Client: How does a nanobody grip a helical surface where oily side chains sit right beside charged ones? The target is a DUF4325 domain-containing protein from Alphaproteobacteria.

The target sequence is: MMMQTIDLDRLTGNGKVHNLSGHVRGLAARTEFGLDDLDTASAQVRVIVPDHVYSLSPSFVQGLFSASVKALGNNPATFFSHYEIVASELVRRQIDRAMLNITLDRDFTAN

The starting nanobody is: EVQLVESGGGLVQAGGSLRLSCVASGIDFGSNFAAWYRQPPGNERDWVATILDDDTSYADSVKGRFTVSRDNAKNTLYLQMNSLEPEDTATYYCWDKDENIWGQGTLVTVSS

Backbone model:
């Protein structure tokens, strides 16, 4: 299969949660969706953020994707070629800002 | 039609400086997630630097020597390259994330 889909609606309690936050919750989501394995696969990963989710906090995105950025060579074009983000414009912008911050912070995670 | 056009490449001696430009048309560069890449001869395209708004990030190999900046009035992304080394020889490309487009590239050759 050339495309794998993960849907963050699984984290919203049937639409009751509108903001995804917390680094620990981002890490838990990463584990639940198996992103370590998907980062080594050749297939793209489509990430759906449902419209009723208004925001992803920077810490949540870092928990979810920081290891992916490292695994994909700290290379934004490679990351976004591997991950197709389907989300509102606001949420896509939040992910973009978190992605830049992850590349700024890679020296903190070197050890 | 969305286009990115790089310019400013050329031959420069080691230790020298060069400024590259990437002019965008068909999009507003002002707030876009944009980046510089380079492709050394016979190698893959490597990430160099990213800009989003006023925030920047750099590859370790260029940190302290290269500076990315943006002039929104000219819809232009810049790469200031100082203390150039022969290892910096490459074709340099700009990239816009939202449109997933690349420029044609501009060749930088650093001689010893």
């Amino acid at each position: 299969m050339m495309m794998q889909t993960i849907d963050l609606d699984r984290l919203t309690g049937n639409g009751k949660v509108h903001n995804l936050s917390g680094h620990v919750r981002g890490l838990a989501a990463r584990t639940e969706f198996g992103l370590d394995d998907l980062d080594t696969a050749s297939a793209q990963v489509r990430v759906i953020v449902p419209d009723h989710v208004y925001s992803l906090s920077p810490s949540f995105v870092q928990g979810l994707f920081s290891a992916s950025v490292k695994a994909l060579g700290n290379n934004p074009a490679t990351f976004f070629s591997h991950y197709e983000i389907v989300a509102s414009e606001l949420v896509r912008r939040q992910i973009d800002r978190a992605m830049l911050n992850i590349t700024l912070d890679r020296d903190f995670t070197a050890n | 039609e969305v286009q990115l056009v790089e310019s400013g490449g050329g031959l420069v001696q080691a230790g020298g400086s060069l400024r590259l430009s990437c002019v965008a048309s068909g999009i507003d560069f002002g707030s876009n997630f944009a980046a510089w890449y380079r492709q050394p001869p016979g190698n893959e395209r490597d990430w160099v630097a990213t800009i989003l708004d006023d925030d920047t990030s750099y590859a370790d190999s260029v940190k302290g020597r290269f500076t990315v900046s943006r002039d929104n009035a000219k819809n232009t992304l810049y790469l200031q390259m100082n203390s150039l080394e022969p290892e910096d020889t490459a074709t340099y490309y700009c990239w816009d994330k939202d449109e997933n487009i690349w420029g044609q590239g501009t060749l930088v050759t650093v001689s010893s």

Consultant: It has to cover the oily parts without burying unpaired charges. Every structure and outcome here is computed, and none is measured. Numbering runs sequentially along each chain, with no antibody scheme. Each candidate is made from, and compared with, the best design so far, called the reference.

Client: The binder's F33, in CDR1, rests on target P76, D96 and L100. Its S57, in CDR2, hydrogen-bonds to target T103 and touches L104. Does F33W+S57A strengthen the hold?

Consultant: Yes, predicted binding strengthens, and this becomes the reference. The tryptophan also reaches target F80 and M99, while the alanine keeps only L104. The binder shifts, and its framework Y37 loses its hydrogen bonds to target N75 and the A77 backbone. Wider nonpolar coverage may help, but neither substitution is isolated.

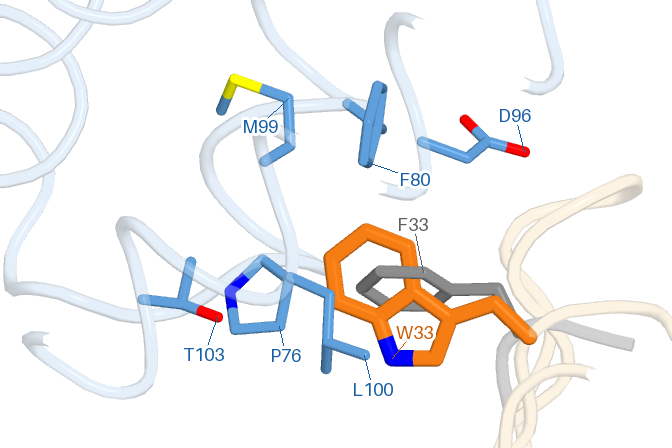
F33W beside target P76, F80, D96, M99, L100 and T103, with the old side chain gray, the new one orange and target residues blue. Dashes in these pictures mark polar contacts in a single prediction; the description keeps to bonds found in a majority of the models.

Client: In CDR2, D55 now forms a salt bridge with target R97, and T56 has no steady partner. Tell me plainly whether D55F+T56S helps or harms.

Consultant: It harms predicted binding. The phenylalanine lies against target L100 and L104, and the serine finds no partner either. The oily contact probably fails to repay the lost charge pair.

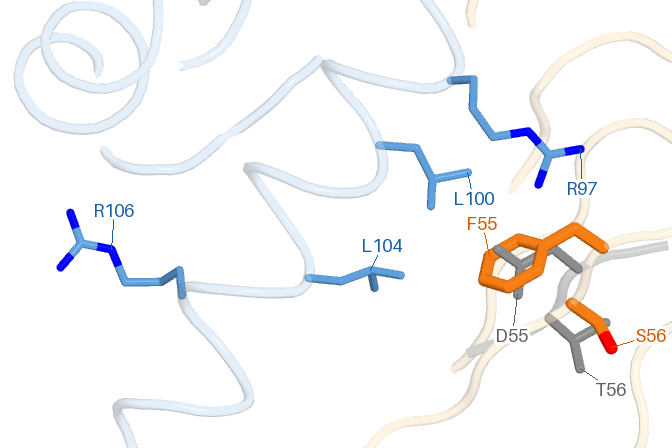
D55F+T56S, with target R97, L100, L104 and R106.

Client: The binder's S31, in CDR1, hydrogen-bonds to target R93, and its T56 remains unengaged. Verdict on S31F+T56P?

Consultant: Neutral in the prediction, so the reference stays. The ring only grazes target R93 and the proline has no lasting contact. Binder L52 gains a backbone hydrogen bond to target R97, perhaps offsetting the lost one.

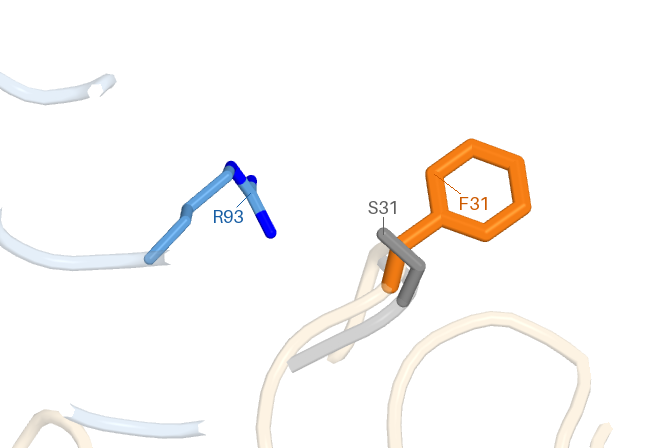
S31F near target R93.

Client: The binder's K97, in CDR3, lies against target F80 and pairs with D96. Is the binder worse after K97W?

Consultant: Yes, it is predicted to bind far worse, and no reliable pose emerges. Lysine offers a greasy stem for the ring and a positive tip for the acid. Tryptophan is bulky and uncharged, so it presumably cannot do both jobs.

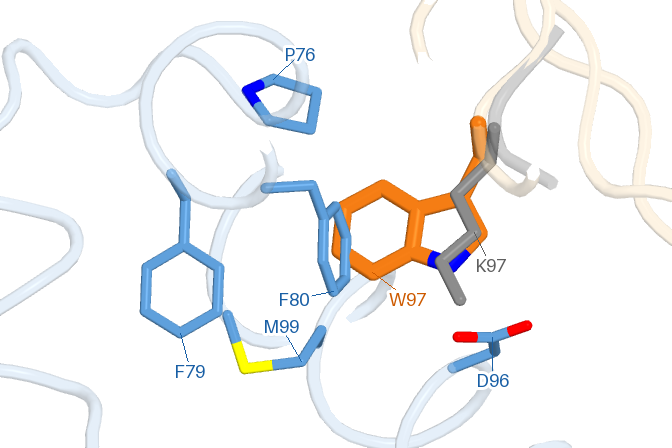
K97W laid onto the earlier pose, with target P76, F79, F80, D96 and M99.

Client: Also in CDR3, W95 covers target P76 and A77, while the binder's N100 hydrogen-bonds to target S81 and the A77 backbone. Does W95M+N100D strengthen the hold?

Consultant: No, predicted binding gets far weaker, with no trustworthy placement. Losing a broad ring or losing the amide's hydrogen-bond donor could each be responsible.

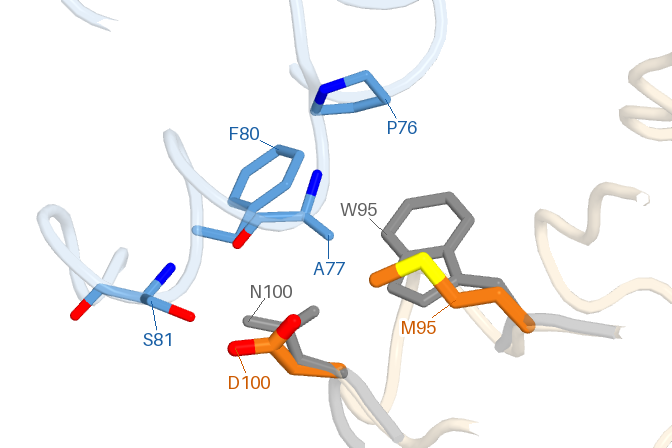
W95M+N100D laid onto the earlier pose, with target P76, A77, F80 and S81.

Client: The binder's T50, in CDR2, touches target L100, and its N100 makes those same hydrogen bonds. Does T50W+N100M help or harm?

Consultant: It harms predicted binding severely. The tryptophan spreads across target P76, L100 and T103, and the methionine meets F80. But the asparagine's hydrogen bonds go, and framework W47 leaves target L104. Crowding or lost polar pairing may outweigh the added contact.

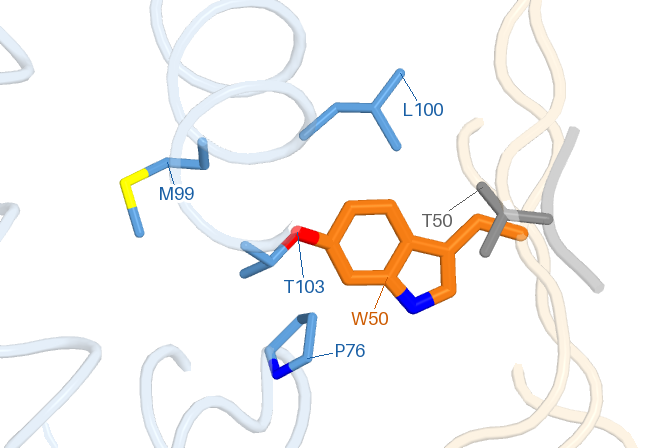
T50W with target P76, M99, L100 and T103.

Client: The binder's W33 spans target P76, F80, D96, M99 and L100, and its D55 pairs with target R97. Verdict on W33Y+D55E?

Consultant: Detrimental, as modelled. The glutamate keeps the salt bridge and touches target L100, while the tyrosine gives up M99 and L100. The binder shifts, restoring its Y37 hydrogen bonds but losing the one from its N100 to the target A77 backbone. Either substitution could carry the cost.

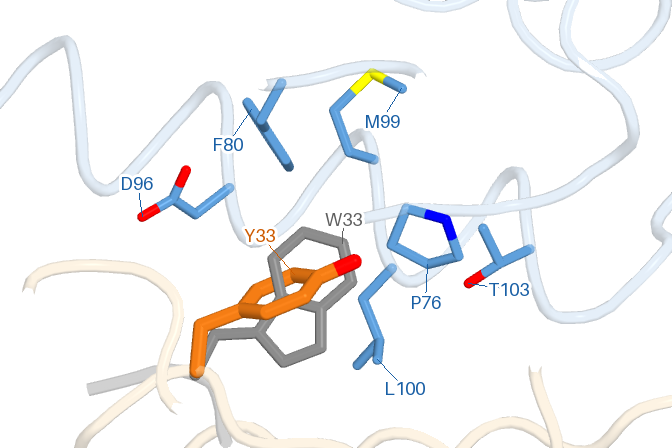
W33Y with target P76, F80, D96, M99, L100 and T103.

Client: The binder's T50 touches target L100, and its D98, in CDR3, sits near the like-charged target D96. Is the binder worse after T50K+D98S?

Consultant: Yes, far worse by prediction, without a dependable pose. Serine should ease the repulsion, so I suspect the lysine, which brings a charge to an oily patch. That remains an inference.

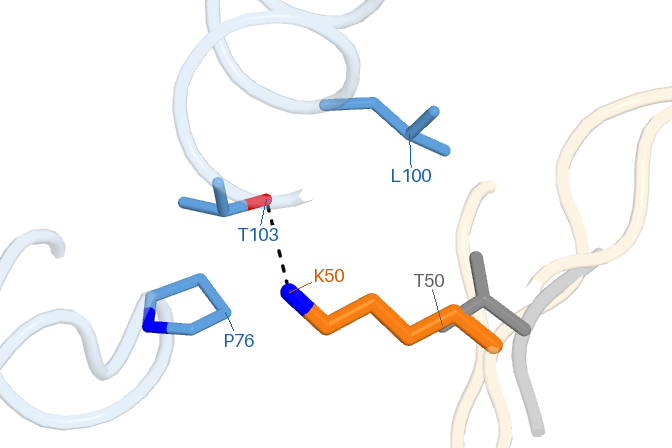
T50K with target P76, L100 and T103.

Client: Back to the binder's K97, against target F80 and D96. Does K97R strengthen the hold?

Consultant: No, predicted binding stays roughly where it was, and the reference keeps lysine. Arginine preserves the packing and the salt bridge, though it approaches the positive target R92. A long, basic side chain seems to be what counts.

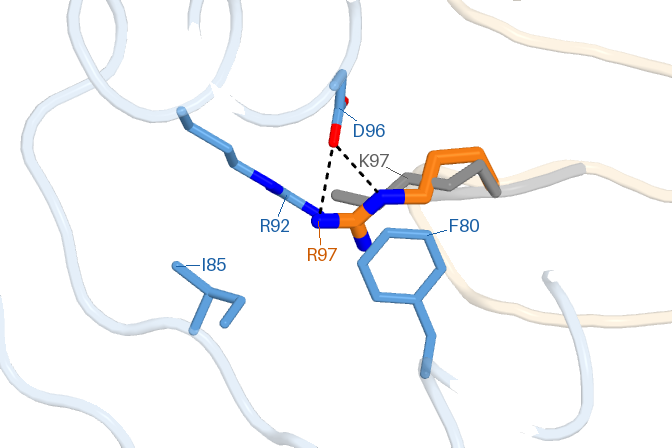
K97R with target F80, I85, R92 and D96.

Client: The binder's W33 covers the patch around target P76, and its L52, in CDR2, leans on target R97 and L100. Does W33P+L52R help or harm?

Consultant: It does heavy harm to predicted binding, and the placement becomes uncertain. Proline may distort CDR1, and the new arginine may be repelled by target R97.

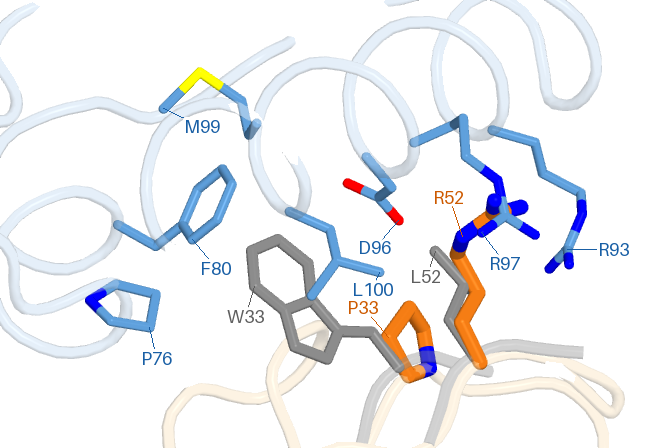
W33P+L52R laid onto the earlier pose, with target P76, F80, R93, D96, R97, M99 and L100.

Client: The binder's D55 pairs with target R97, and its K97 meets target F80 and D96. Verdict on D55I+K97R?

Consultant: Detrimental in the model. The arginine behaves as before, while the isoleucine merely brushes target R97 and L100. Since K97R alone is neutral, losing the acid is the likely cause.

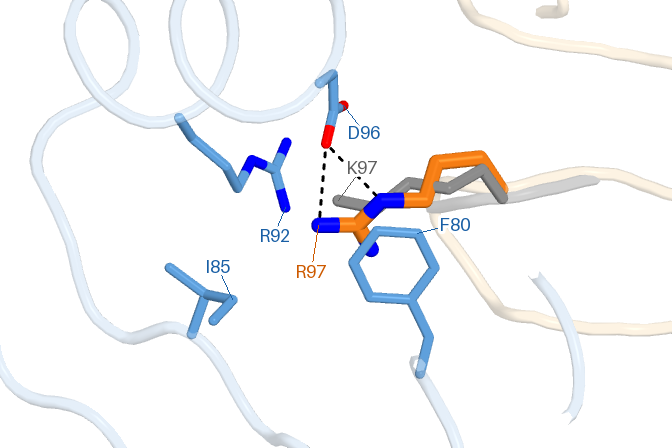
K97R beside target F80, I85, R92 and D96.

Client: In CDR1, N32 hydrogen-bonds to target R93, and W33 reaches from target P76 to L100. Is the binder worse after N32D+W33L?

Consultant: Yes, it is expected to bind far worse. The aspartate hardly meets target R93, so the charges never pair, and the leucine retains only target D96. The binder also shifts. This candidate cannot show which substitution is responsible.

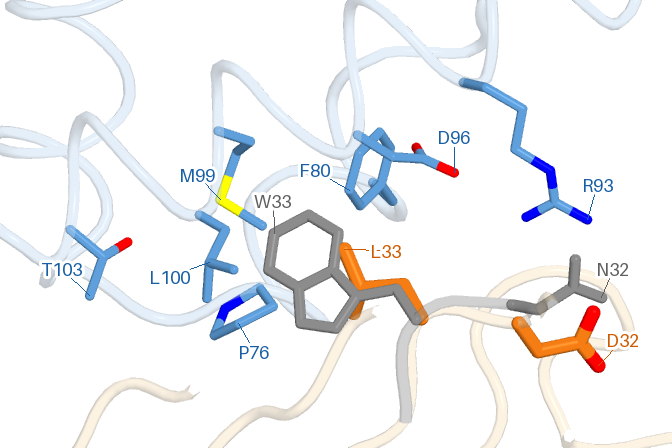
N32D+W33L with target P76, F80, R93, D96, M99, L100 and T103.

Client: The binder's T50 and L52 both touch target L100, and the leucine also leans on target R97. Does T50I+L52D strengthen the hold?

Consultant: No, predicted binding is much weaker. Both new residues touch target L100, but the aspartate makes no bridge to R97, and binder D53 loses its bridge to target R93. An unpaired acid against an oily surface is a plausible penalty.

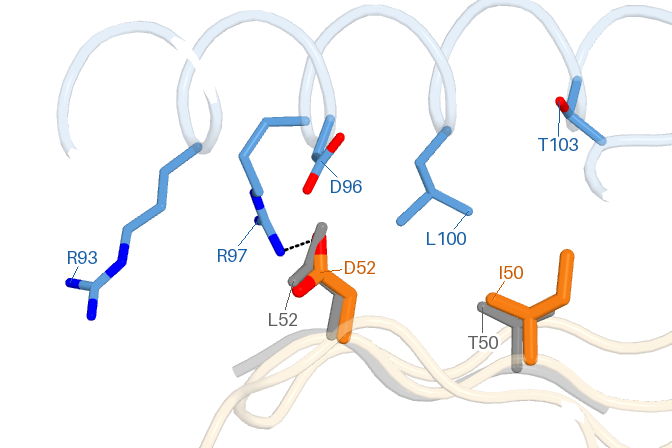
T50I+L52D with target R93, D96, R97, L100 and T103.

Client: The binder's D53, in CDR2, bridges target R93 and R97, and its N100 bonds to target A77 and S81. Does D53V+N100K help or harm?

Consultant: It harms predicted binding greatly. Valine scarcely reaches either arginine, and lysine bonds to the target F80 backbone instead of the former partners. Polar anchors change in separate loops, and either loss could matter.

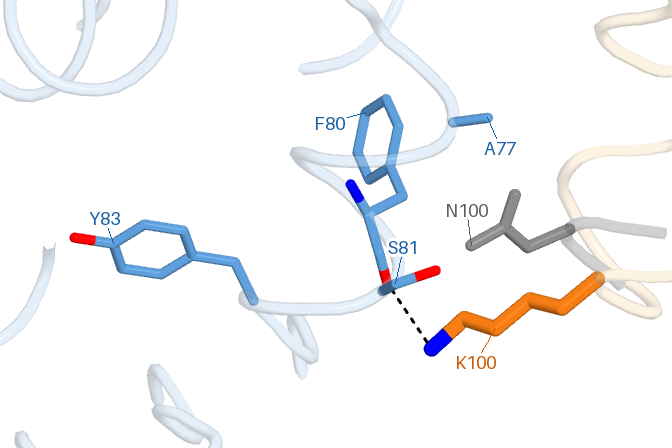
N100K with target A77, F80, S81 and Y83.

Client: The binder's T56 has no steady contact, and its D98 lies near target D96. Verdict on T56I+D98E?

Consultant: Beneficial by prediction, and both substitutions enter the reference. The isoleucine skims target R106 and the glutamate skims R92. Binder D55 trades target R97 for R106, and binder A57 leaves target L104. The longer acid may find friendlier charge, but such faint contacts do not really explain the gain.

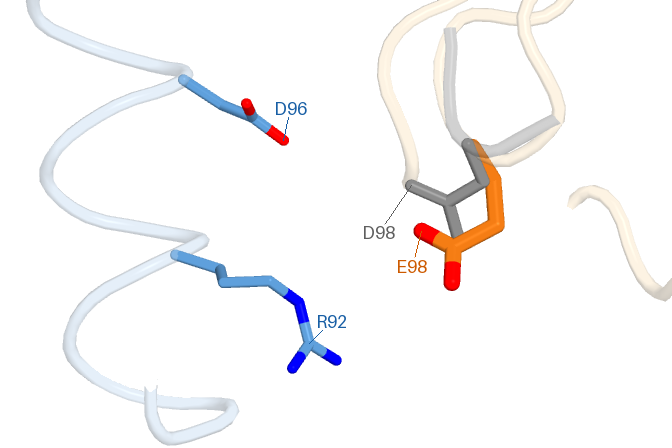
D98E with target R92 and D96.

Client: The binder's W33 still covers the patch around target F80, and its D55 now pairs with target R106. Is the binder worse after W33Y+D55W?

Consultant: Yes, the model has it binding far worse. Tyrosine again gives up target M99 and L100, and the new tryptophan lies on R97 and L100 with no salt bridge. The binder shifts, and its S31 and N32 lose their hydrogen bonds to target R93. Removing the acid plausibly contributes.

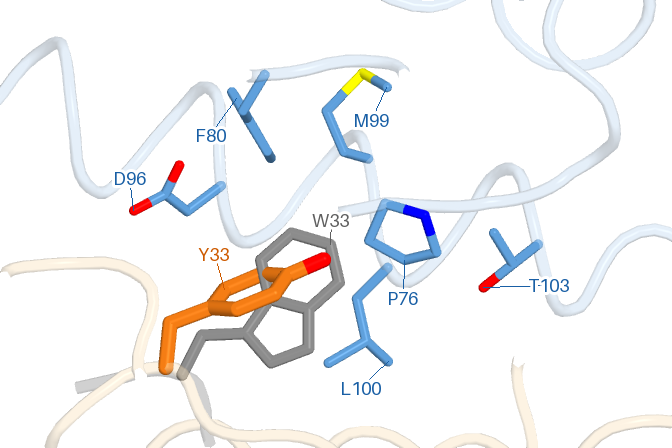
W33Y among target P76, F80, D96, M99, L100 and T103.

Client: With the binder's W33 on target P76, F80, D96, M99 and L100, does W33L alone strengthen the hold?

Consultant: Yes, predicted binding strengthens, and this is the new reference. Leucine touches just target P76 and D96, and binder Y37 regains its hydrogen bonds to target N75 and the A77 backbone. A smaller side chain may let the framework settle, although those bonds also return in losing candidates. The earlier N32D+W33L loss may therefore reflect N32D, or the absence of T56I+D98E.

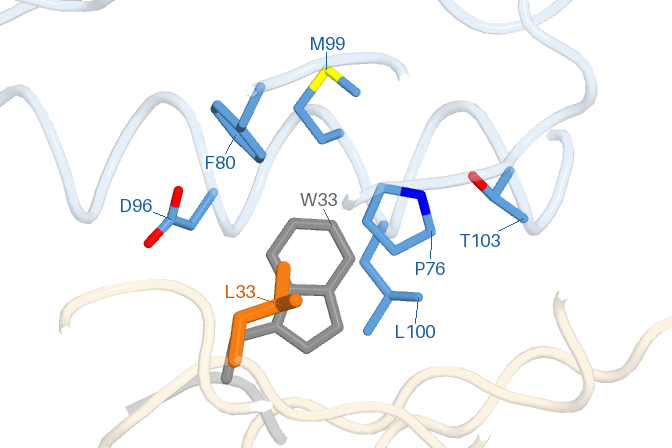
W33L with target P76, F80, D96, M99, L100 and T103.

Client: The binder's L52 now lies on target D96 and R97, and its I56 grazes target L104. Does L52I+I56T help or harm?

Consultant: It harms predicted binding badly. The new isoleucine adds target L100, and the threonine lightly touches L100 and L104. Some contacts with target R93 return, but binder D55 loses its bridge to target R106, and binder E98 loses one it has formed with target R92. Altered branching may reposition CDR2, though neither substitution is isolated.

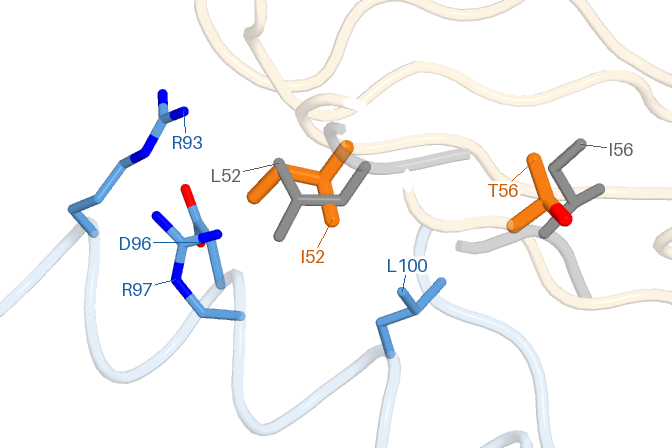
L52I+I56T with target R93, D96, R97 and L100.

Client: The binder's A35, in CDR1, just reaches target P76. Its D55 bridges target R97 and R106 and touches L100 and L104. Verdict on A35H+D55G?

Consultant: Strongly detrimental in the prediction, with no credible pose. Histidine may crowd target P76, while glycine removes the charge and could loosen the loop.

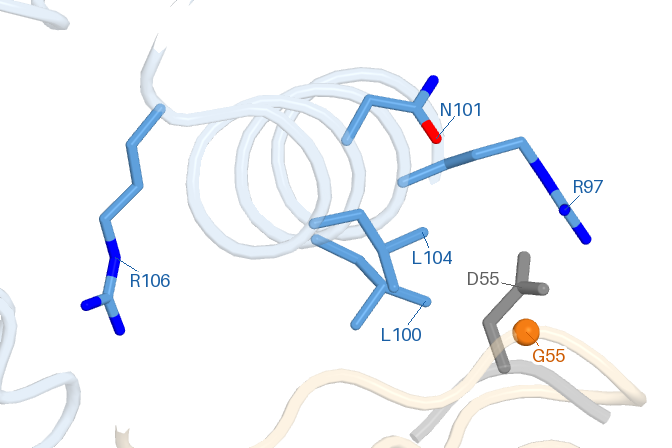
D55G with target R97, L100, N101, L104 and R106.

Client: Which design comes out best overall?

Consultant: The one carrying F33L+T56I+S57A+D98E relative to the start. It is predicted to bind far better than the starting nanobody, with a confidently modelled interface.

Its sequence is: EVQLVESGGGLVQAGGSLRLSCVASGIDFGSNLAAWYRQPPGNERDWVATILDDDIAYADSVKGRFTVSRDNAKNTLYLQMNSLEPEDTATYYCWDKEENIWGQGTLVTVSS

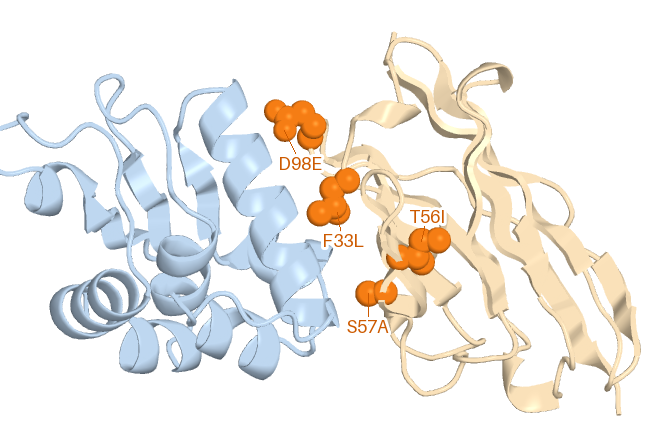
The whole final complex, with the target pale blue, the binder pale orange and side chains that differ from the start as orange spheres.

Client: So what does this target want from a binder?

Consultant: The predictions favor well-fitted nonpolar cover bordered by matched charges. Around target P76 and A77, the binder uses the aromatic Y37, W47, W95 and W102, with Y37 also hydrogen-bonding to target N75 and the A77 backbone. Leucine beats tryptophan at binder position 33 in the later background. Binder T50, L52 and A57 cover the helix from target D96 to L104 with modest, uncharged side chains.

For charge, they favor a long basic residue at binder position 97, against target F80 and D96. Acids at binder positions 53 and 55 face target R97, the latter also reaching R106, and binder E98 pairs with target R92.

They disfavor tryptophan at binder position 97. Judging only from combined substitutions, they also argue against removing the CDR2 acids, replacing the binder's N100, putting charge at binder positions 50 or 52, and adding bulk at 35 or 50. Extra contact alone is no guide to better predicted binding.